# Mutations in a minibinder against a Marinomonas substrate-binding protein

The target is a substrate-binding domain-containing protein from Marinomonas sp. GJ51-6.

Target sequence: MLDKEGQKKIAFCSTWLDRRAMLRKKAWEAALVENGLEAHRFVNTNERTSFHTGADAISEILNLWPDTDAVFFVNDDMAGGAVMQCQRYGIQVGKELDIVGFNDLDFAEVINPRLTTIRIPRVEMAEMAVTTLIALIEQKPVETLHATMPYELMERESA

Starting binder sequence: GLLDKFDRDFARGLDQFDALWKAAYGDDPDAAELLKIIKAVFRKEFAKAMKKLRKKAAGESDKKTRKLFKEALKEFKKDAVASLEDEFEKFN

Predicted starting complex, target first:
């Protein structure tokens, strides 16, 4: 989630198009439209995820849309590459440009600035899944699962 | 027999879990891959628990076998949670 009220200019970057990337793009578009924001700043790198691909993607985004306020990347690897490229440009990530990743990989806590990202609460999900299966095996009542995945926003300095 | 019934209970429960997961998260980008991971862990750990149960239940009454199955499910739960936590840490 971005922290500023007003007319934020938000971009989204994915890798090659697969089913997961397309669904995340649709979710990003819907969220922006619901908040009265434009959802046209999309880049598909058409390459495998890497730090280099992320670095190239942020360069393309800033060339196409120099007034971009924030960029969401489909994963931390690309977001991390973008952070490193912004450092080379002298852009202050978390102040001049927000960068957000996905997955909460180990390096997200050690990169500078530390990476704002999204994670699945792994312990809670594991316990929920097993508890649900055991109840089904024993033919006991089960609760309806949450309507959406229980993602957690891990707020750090990059956004 | 009773042990085969427990295997059928697992298979039915897994199919029901699959349906619940898809109903709750079918539109989520990660849902299909997470479900594959979850089901693989469930199958592996349940098979392991049942292998131990079949050895313990050899020659036992149905009443004792049902009690042993409840104990096997507790072991399954512990092992499956640990395995899923490990697999979810690797998920990207």
């Amino acid at each position: 989630m971005l922290d500023k009220e007003g007319q934020k200019k938000i971009a989204f970057c994915s890798t090659w198009l697969d089913r997961r990337a397309m669904l995340r793009k649709k979710a990003w578009e819907a969220a922006l439209v619901e908040n009265g924001l434009e959802a046209h700043r999309f880049v598909n790198t058409n390459e495998r995820t890497s730090f280099h691909t992320g670095a190239d993607a942020i360069s393309e985004i800033l060339n196409l849309w120099p007034d971009t306020d924030a960029v969401f990347f489909v994963n931390d690897d690309m977001a991390g590459g973008a952070v490193m490229q912004c450092q080379r440009y002298g852009i202050q990530v978390g102040k001049e440009l927000d960068i957000v990743g996905f997955n909460d990989l180990d390096f997200a806590e050690v990169i500078n600035p530390r990476l704002t990202t999204i994670r699945i609460p792994r312990v809670e999900m594991a316990e929920m899944a097993v508890t649900t299966l055991i109840a089904l095996i024993e033919q006991k009542p089960v609760e309806t699962l949450h309507a959406t995945m229980p993602y957690e926003l891990m707020e750090r300095e990059s956004a | 027999g009773l042990l085969d019934k427990f295997d059928r209970d697992f298979a039915r429960g897994l199919d029901q879990f699959d349906a619940l997961w898809k109903a709750a998260y079918g539109d989520d980008p990660d849902a299909a891959e997470l479900l594959k991971i979850i089901k693989a862990v469930f199958r592996k750990e349940f098979a392991k628990a049942m292998k131990k149960l079949r050895k313990k239940a050899a020659g036992e009454s149905d009443k004792k076998t049902r009690k042993l199955f409840k104990e096997a499910l507790k072991e399954f739960k512990k092992d499956a949670v640990a395995s899923l936590e490990d697999e979810f840490e690797k998920f990207n």

All structures and binding effects described here are computed predictions, not measurements.

Candidate 1. With R12S and P29E, the predicted complex is about as tight as that of the starting design, which remains the current lead. In the binder's first helix, Ser12 gives up the arginine's hydrogen bond to the backbone of target Ile137 and its contact with Gln139. In the second helix, Pro29 lies against target Arg20, Leu23 and Arg24, whereas Glu29 keeps Leu23 and forms a salt bridge with Arg19. The gain may offset the losses, or each may matter little.

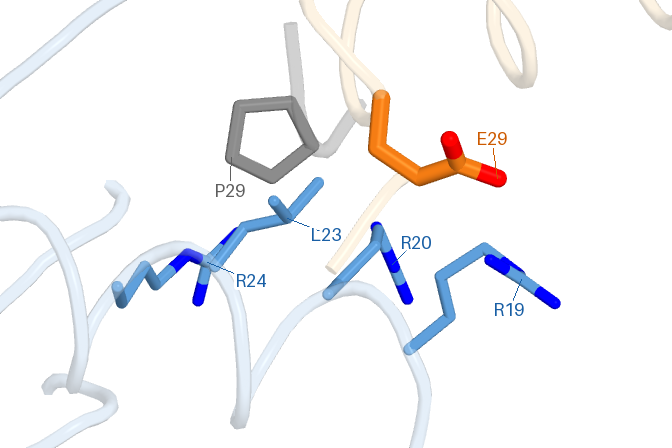
P29E beside target Arg19, Arg20, Leu23 and Arg24, with the old side chain in gray, the new one in orange and the target residues in blue. The close-ups each come from a single predicted structure, whose polar contacts are dashed; the description keeps to bonds found in a majority of the models.

Candidate 2. With F76R, the complex is predicted to form about as readily as with the current lead, and the mutation is not kept. Phe76, in the binder's third helix, rests on target Leu133 and Ile134, while the charged arginine finds no lasting partner on the target. This hydrophobic contact appears dispensable.

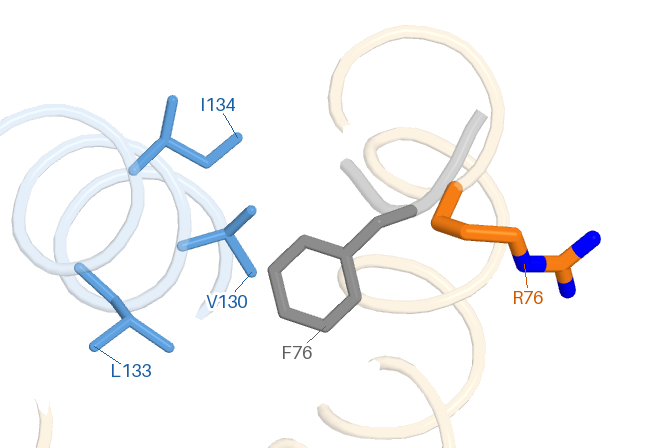
F76R with target Val130, Leu133 and Ile134.

Candidate 3. The G13A variant is expected to bind about as well as the current lead, which stays in place. Gly13 in the binder's first helix only grazes target Leu133, Leu136 and Ile137. The added methyl group lets alanine pack against the latter two, but this small gain in nonpolar contact brings no clear advantage.

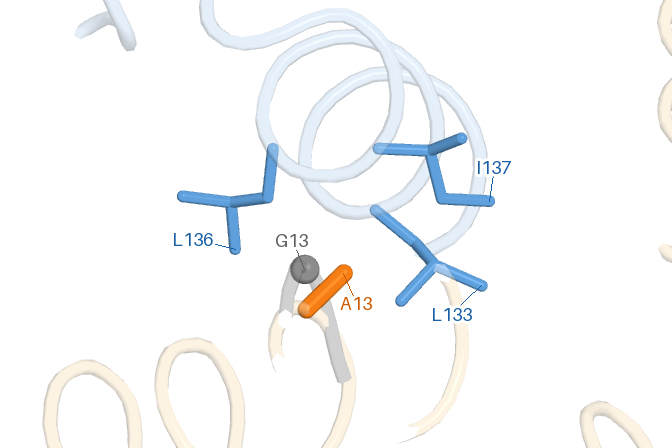
G13A with target Leu133, Leu136 and Ile137.

Candidate 4. The computed effect of A47P is negligible, and the mutation is dropped. Neither alanine nor proline at this position in the binder's second helix makes sustained contact with the target. Proline can distort a helix, and some contacts do shift: target Met149, for example, gains binder Ala31 and loses binder Trp21.

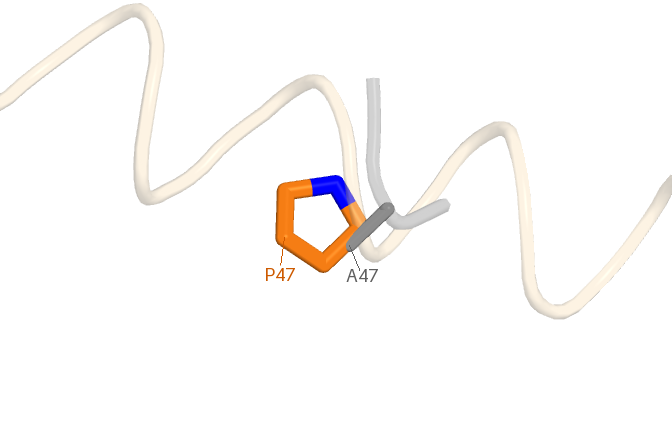
A47P, with no target residue near enough to be drawn.

Candidate 5. In the variant with L14F and F17V, predicted binding is stronger, and it becomes the current lead. Both positions lie in the binder's first helix. Residue 14 only brushes target Leu133 before and after. Binder Phe17 spans target Ala129, Thr132, Leu133 and Leu136, of which the smaller valine keeps Thr132 and Leu133. Elsewhere, binder Tyr25 reaches target Met125, while binder Pro29 and the backbone of Asp27 engage target Arg19. Redistributing bulk may let the binder settle differently, though neither mutation can be credited alone.

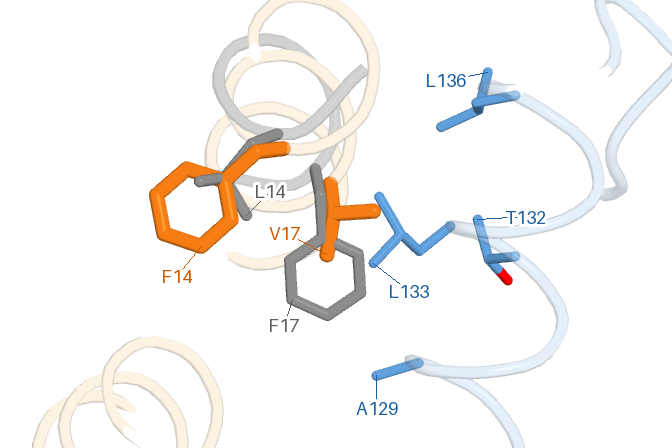
L14F and F17V with target Ala129, Thr132, Leu133 and Leu136.

Candidate 6. With D9W and Y25M, the modelled complex is looser than that of the current lead, and both are discarded. In the binder's first helix, residue 9 stays at the fringe of target Ile137 and Gln139. Binder Tyr25 sits against target Met125, Thr148 and Met149, and its replacement loses Thr148. A flexible chain may fill this site less well than a broad ring, but an effect of the tryptophan cannot be excluded.

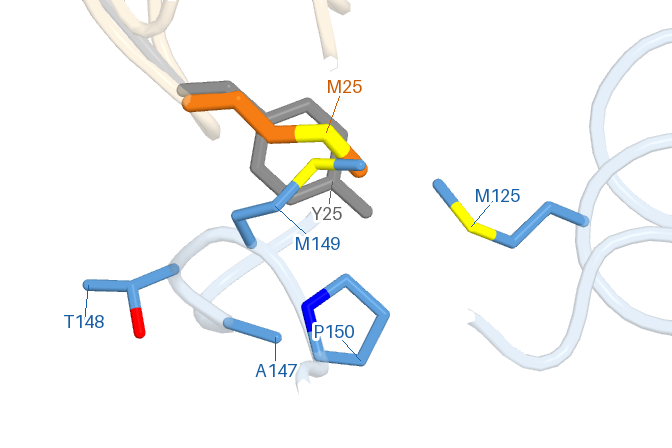
Y25M with target Met125, Ala147, Thr148, Met149 and Pro150.

Candidate 7. With D27E and F88I, the complex is predicted to form less readily, so the current lead stands. Glu27, in a binder loop, keeps the backbone hydrogen bond to target Arg19 and adds a salt bridge to it. In the binder's third helix, Phe88 covers target Arg122, Val123 and Ala126, whereas isoleucine reaches only Arg122. Losing the ring plausibly outweighs the new charge pair, although this candidate does not separate the two.

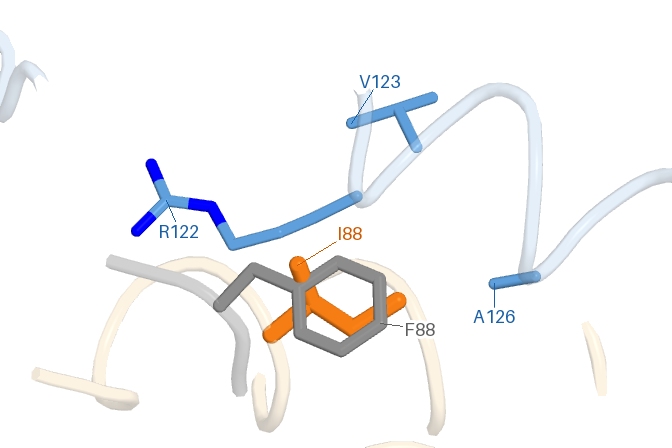
F88I with target Arg122, Val123 and Ala126.

Candidate 8. The N92H variant is expected to bind about as well as the current lead and is not adopted. At the binder's C-terminus, Asn92 hydrogen-bonds to target Asp77 and Asn103 and, through its backbone, to Arg20. It also touches target Asn75 and Leu105. Histidine retains only the Asp77 bond and the Leu105 contact, which suggests that the full polar network is not required.

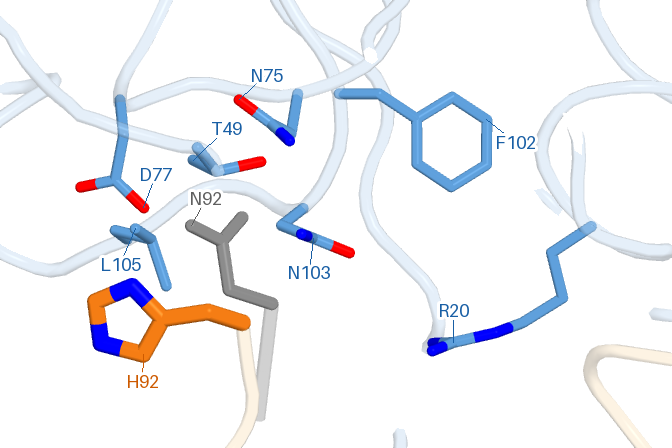
N92H among target residues including Arg20, Asn75, Asp77, Asn103 and Leu105.

Candidate 9. For F76T, the computed verdict is neutral, leaving the current lead unchanged. The short threonine in the binder's third helix loses the ring's contacts with target Leu133 and Ile134, while binder Val17 and Leu20 pick up target Leu136. Like the arginine before it, this variant indicates that position 76 can do without a large hydrophobic group.

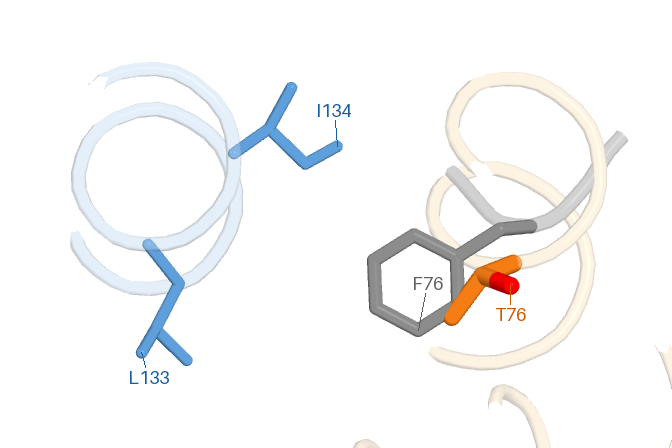
F76T with target Leu133 and Ile134.

Candidate 10. In the variant with A32E and F46L, predicted binding is about as strong as in the current lead, and neither is kept. Both sit in the binder's second helix. Glu32 turns a marginal contact with target Arg19 into a salt bridge, and Leu46 loses a faint contact with target Ile137. Again a charge pair with Arg19 comes without net benefit, perhaps because water competes well for surface charges.

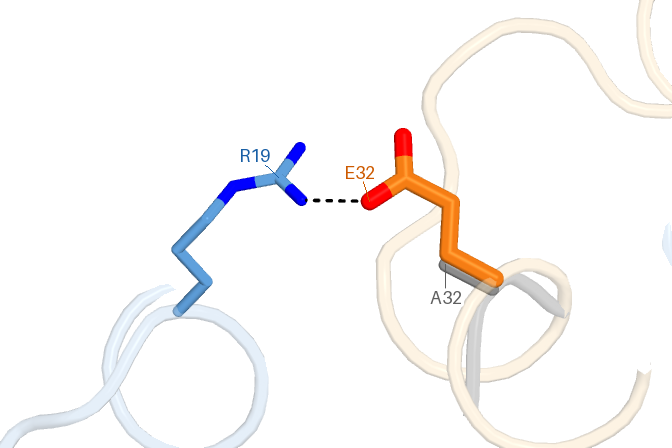
A32E with target Arg19.

Candidate 11. With L84Q, the predicted complex is tighter, and this variant becomes the current lead. Leu84 in the binder's third helix scarcely reaches target Ala126, whereas glutamine packs against it. Binder Lys77 also gains a hydrogen bond to target Thr131, and binder Phe91 gains contact with target Ile120 and a backbone hydrogen bond to Arg20. The longer side chain, slimmer and polar at its tip, may help this helix seat along the target.

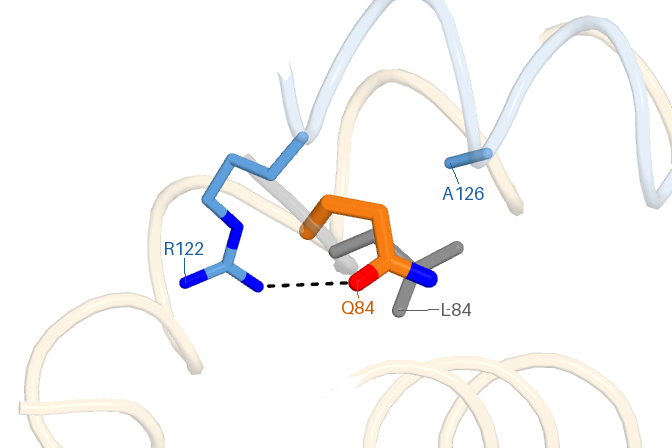
L84Q with target Arg122 and Ala126.

Candidate 12. With F88I alone, the complex is predicted to form less readily than with the current lead, and the mutation is rejected. Binder Phe88 here lies against target Arg122 and makes a backbone hydrogen bond to it. Isoleucine keeps the packing and adds target Ala126, but loses that bond. The cost now traces to position 88, where a branched aliphatic group may suit the arginine less well than a flat ring does.

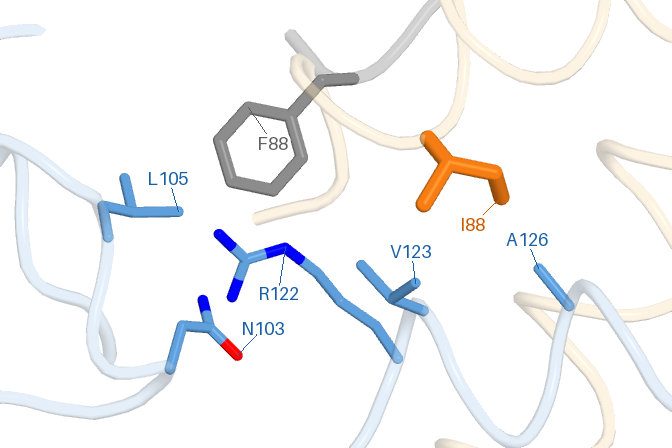
F88I with target Asn103, Leu105, Arg122, Val123 and Ala126.

Candidate 13. The D30N variant is expected to bind less tightly than the current lead and is set aside. Near the start of the binder's second helix, Asp30 forms salt bridges with target Arg20 and Arg24, hydrogen-bonds to Tyr151 and touches Ile120. Asparagine hydrogen-bonds to target Arg24 and Tyr151, keeps the packing and adds Phe102, but cannot form salt bridges. Because the two side chains are so alike in shape, the lost negative charge is the likely cause.

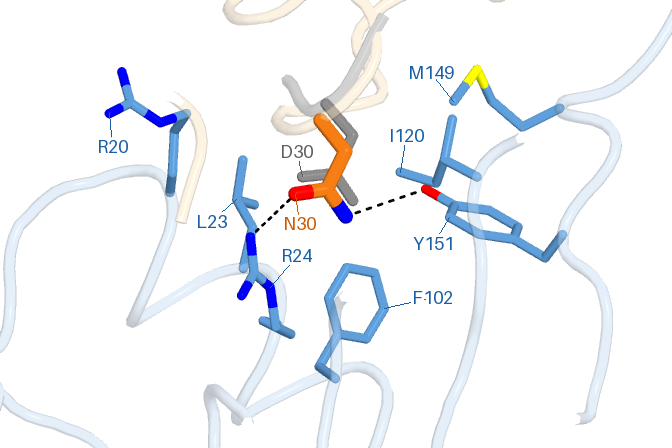
D30N among target residues including Arg20, Arg24, Phe102, Ile120 and Tyr151.

Candidate 14. The computed effect of D28N is beneficial, and the mutation joins the current lead. In the loop between the binder's first two helices, aspartate and asparagine both touch target Met149 and hydrogen-bond to Tyr151. The contacts do not explain the gain. One possibility is that a neutral amide is easier to withdraw from water than a carboxylate that has no salt bridge to the target.

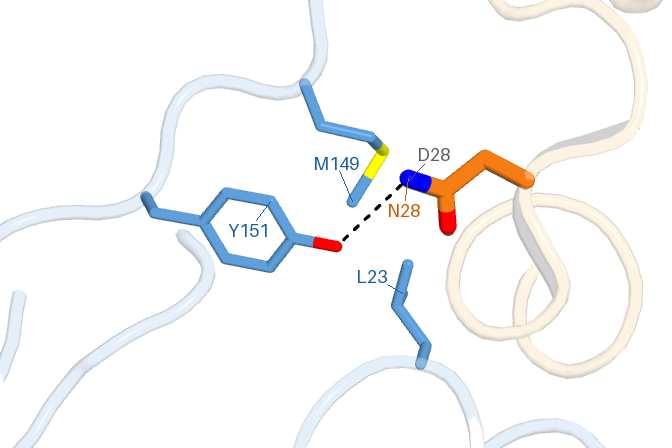
D28N with target Leu23, Met149 and Tyr151.

Candidate 15. In the N28M variant, predicted binding is far weaker, so the current lead keeps Asn28. Methionine spreads over target Ile120, Met125, Met149, Pro150 and Tyr151, but loses the hydrogen bond to Tyr151. Binder Asp27 and Pro29 also let go of target Arg19. The longer nonpolar chain seems to displace the loop, at a cost that its wider packing does not repay.

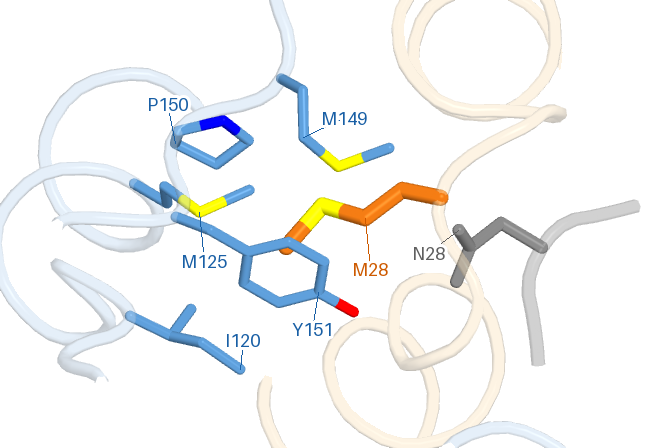
N28M, with the previous binder superimposed on the new pose, beside target Ile120, Met125, Met149, Pro150 and Tyr151.

Candidate 16. With P29Y and D30Y, the modelled complex is much looser than that of the current lead, and neither is retained. Binder residue 29 keeps target Arg20 and Leu23 but trades Arg19 for Arg24. Binder Tyr30 lies against target Phe102, Ile120 and Tyr151, without the aspartate's salt bridges or hydrogen bond. Lost charge fits the D30N result, while the added bulk and removal of the helix-starting proline may also contribute.

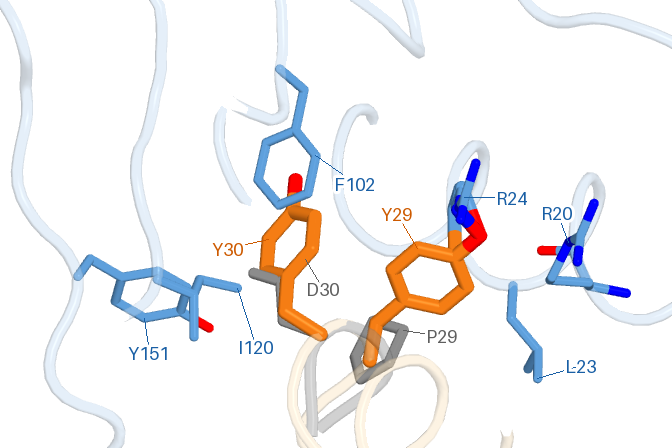
P29Y and D30Y, with the previous binder superimposed on the new pose, beside target Arg20, Leu23, Arg24, Phe102, Ile120 and Tyr151.

Candidate 17. With F88H, the complex is predicted to form about as readily as with the current lead, which keeps its phenylalanine. Binder Phe88 here contacts target Arg122 and Val123. Histidine exchanges Val123 for target Leu105 and both packs against and hydrogen-bonds to Arg122. That histidine is tolerated where isoleucine is not suggests a preference for a flat ring over hydrophobicity alone.

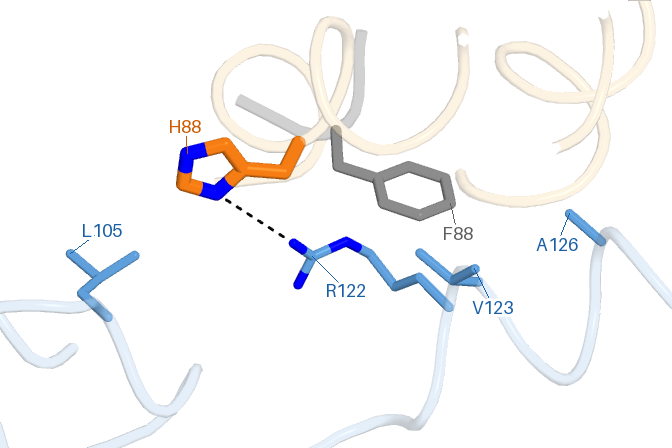
F88H with target Leu105, Arg122, Val123 and Ala126.

The best design overall is candidate 14, which carries L14F, F17V, D28N and L84Q and is predicted to bind far better than the starting design.

Final binder sequence: GLLDKFDRDFARGFDQVDALWKAAYGDNPDAAELLKIIKAVFRKEFAKAMKKLRKKAAGESDKKTRKLFKEALKEFKKDAVASQEDEFEKFN

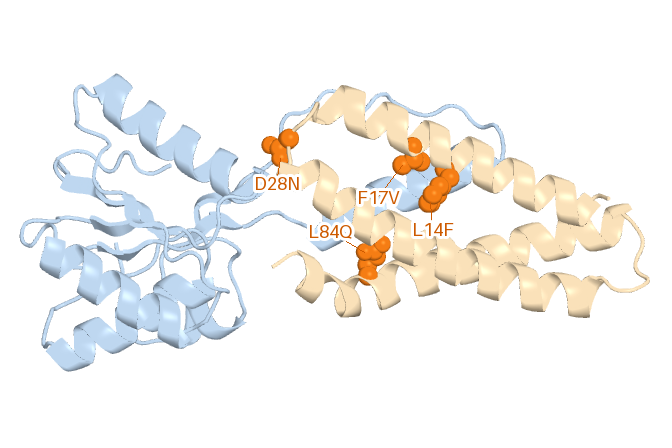
The final complex, with the target in pale blue, the binder in pale orange and the side chains that differ from the start as orange spheres.

The predictions favor a binder that combines a nonpolar face with a few specific polar contacts. Binder Phe10, Val17, Leu34, Ile38, Phe42 and Phe69 line the target helix running from Arg122 to Glu138. More bulk is not always preferred along this helix: valine at binder position 17 is favored when paired with phenylalanine at 14, and glutamine at 84 is favored over leucine opposite target Ala126. Position 76 tolerates polar residues, and position 92 accepts histidine.

The clearest predicted preferences are at binder positions 28, 30 and 88. They favor a small neutral amide at 28 that hydrogen-bonds to target Tyr151, a negative charge at 30 facing target Arg20 and Arg24, and an aromatic ring at 88 against target Arg122. Binder Tyr25 also seems worth keeping, though the evidence comes from a paired mutation. Added salt bridges to target Arg19, tested only alongside other mutations, show no net benefit. The changes to avoid are a long nonpolar chain at 28, an uncharged residue at 30 and isoleucine at 88.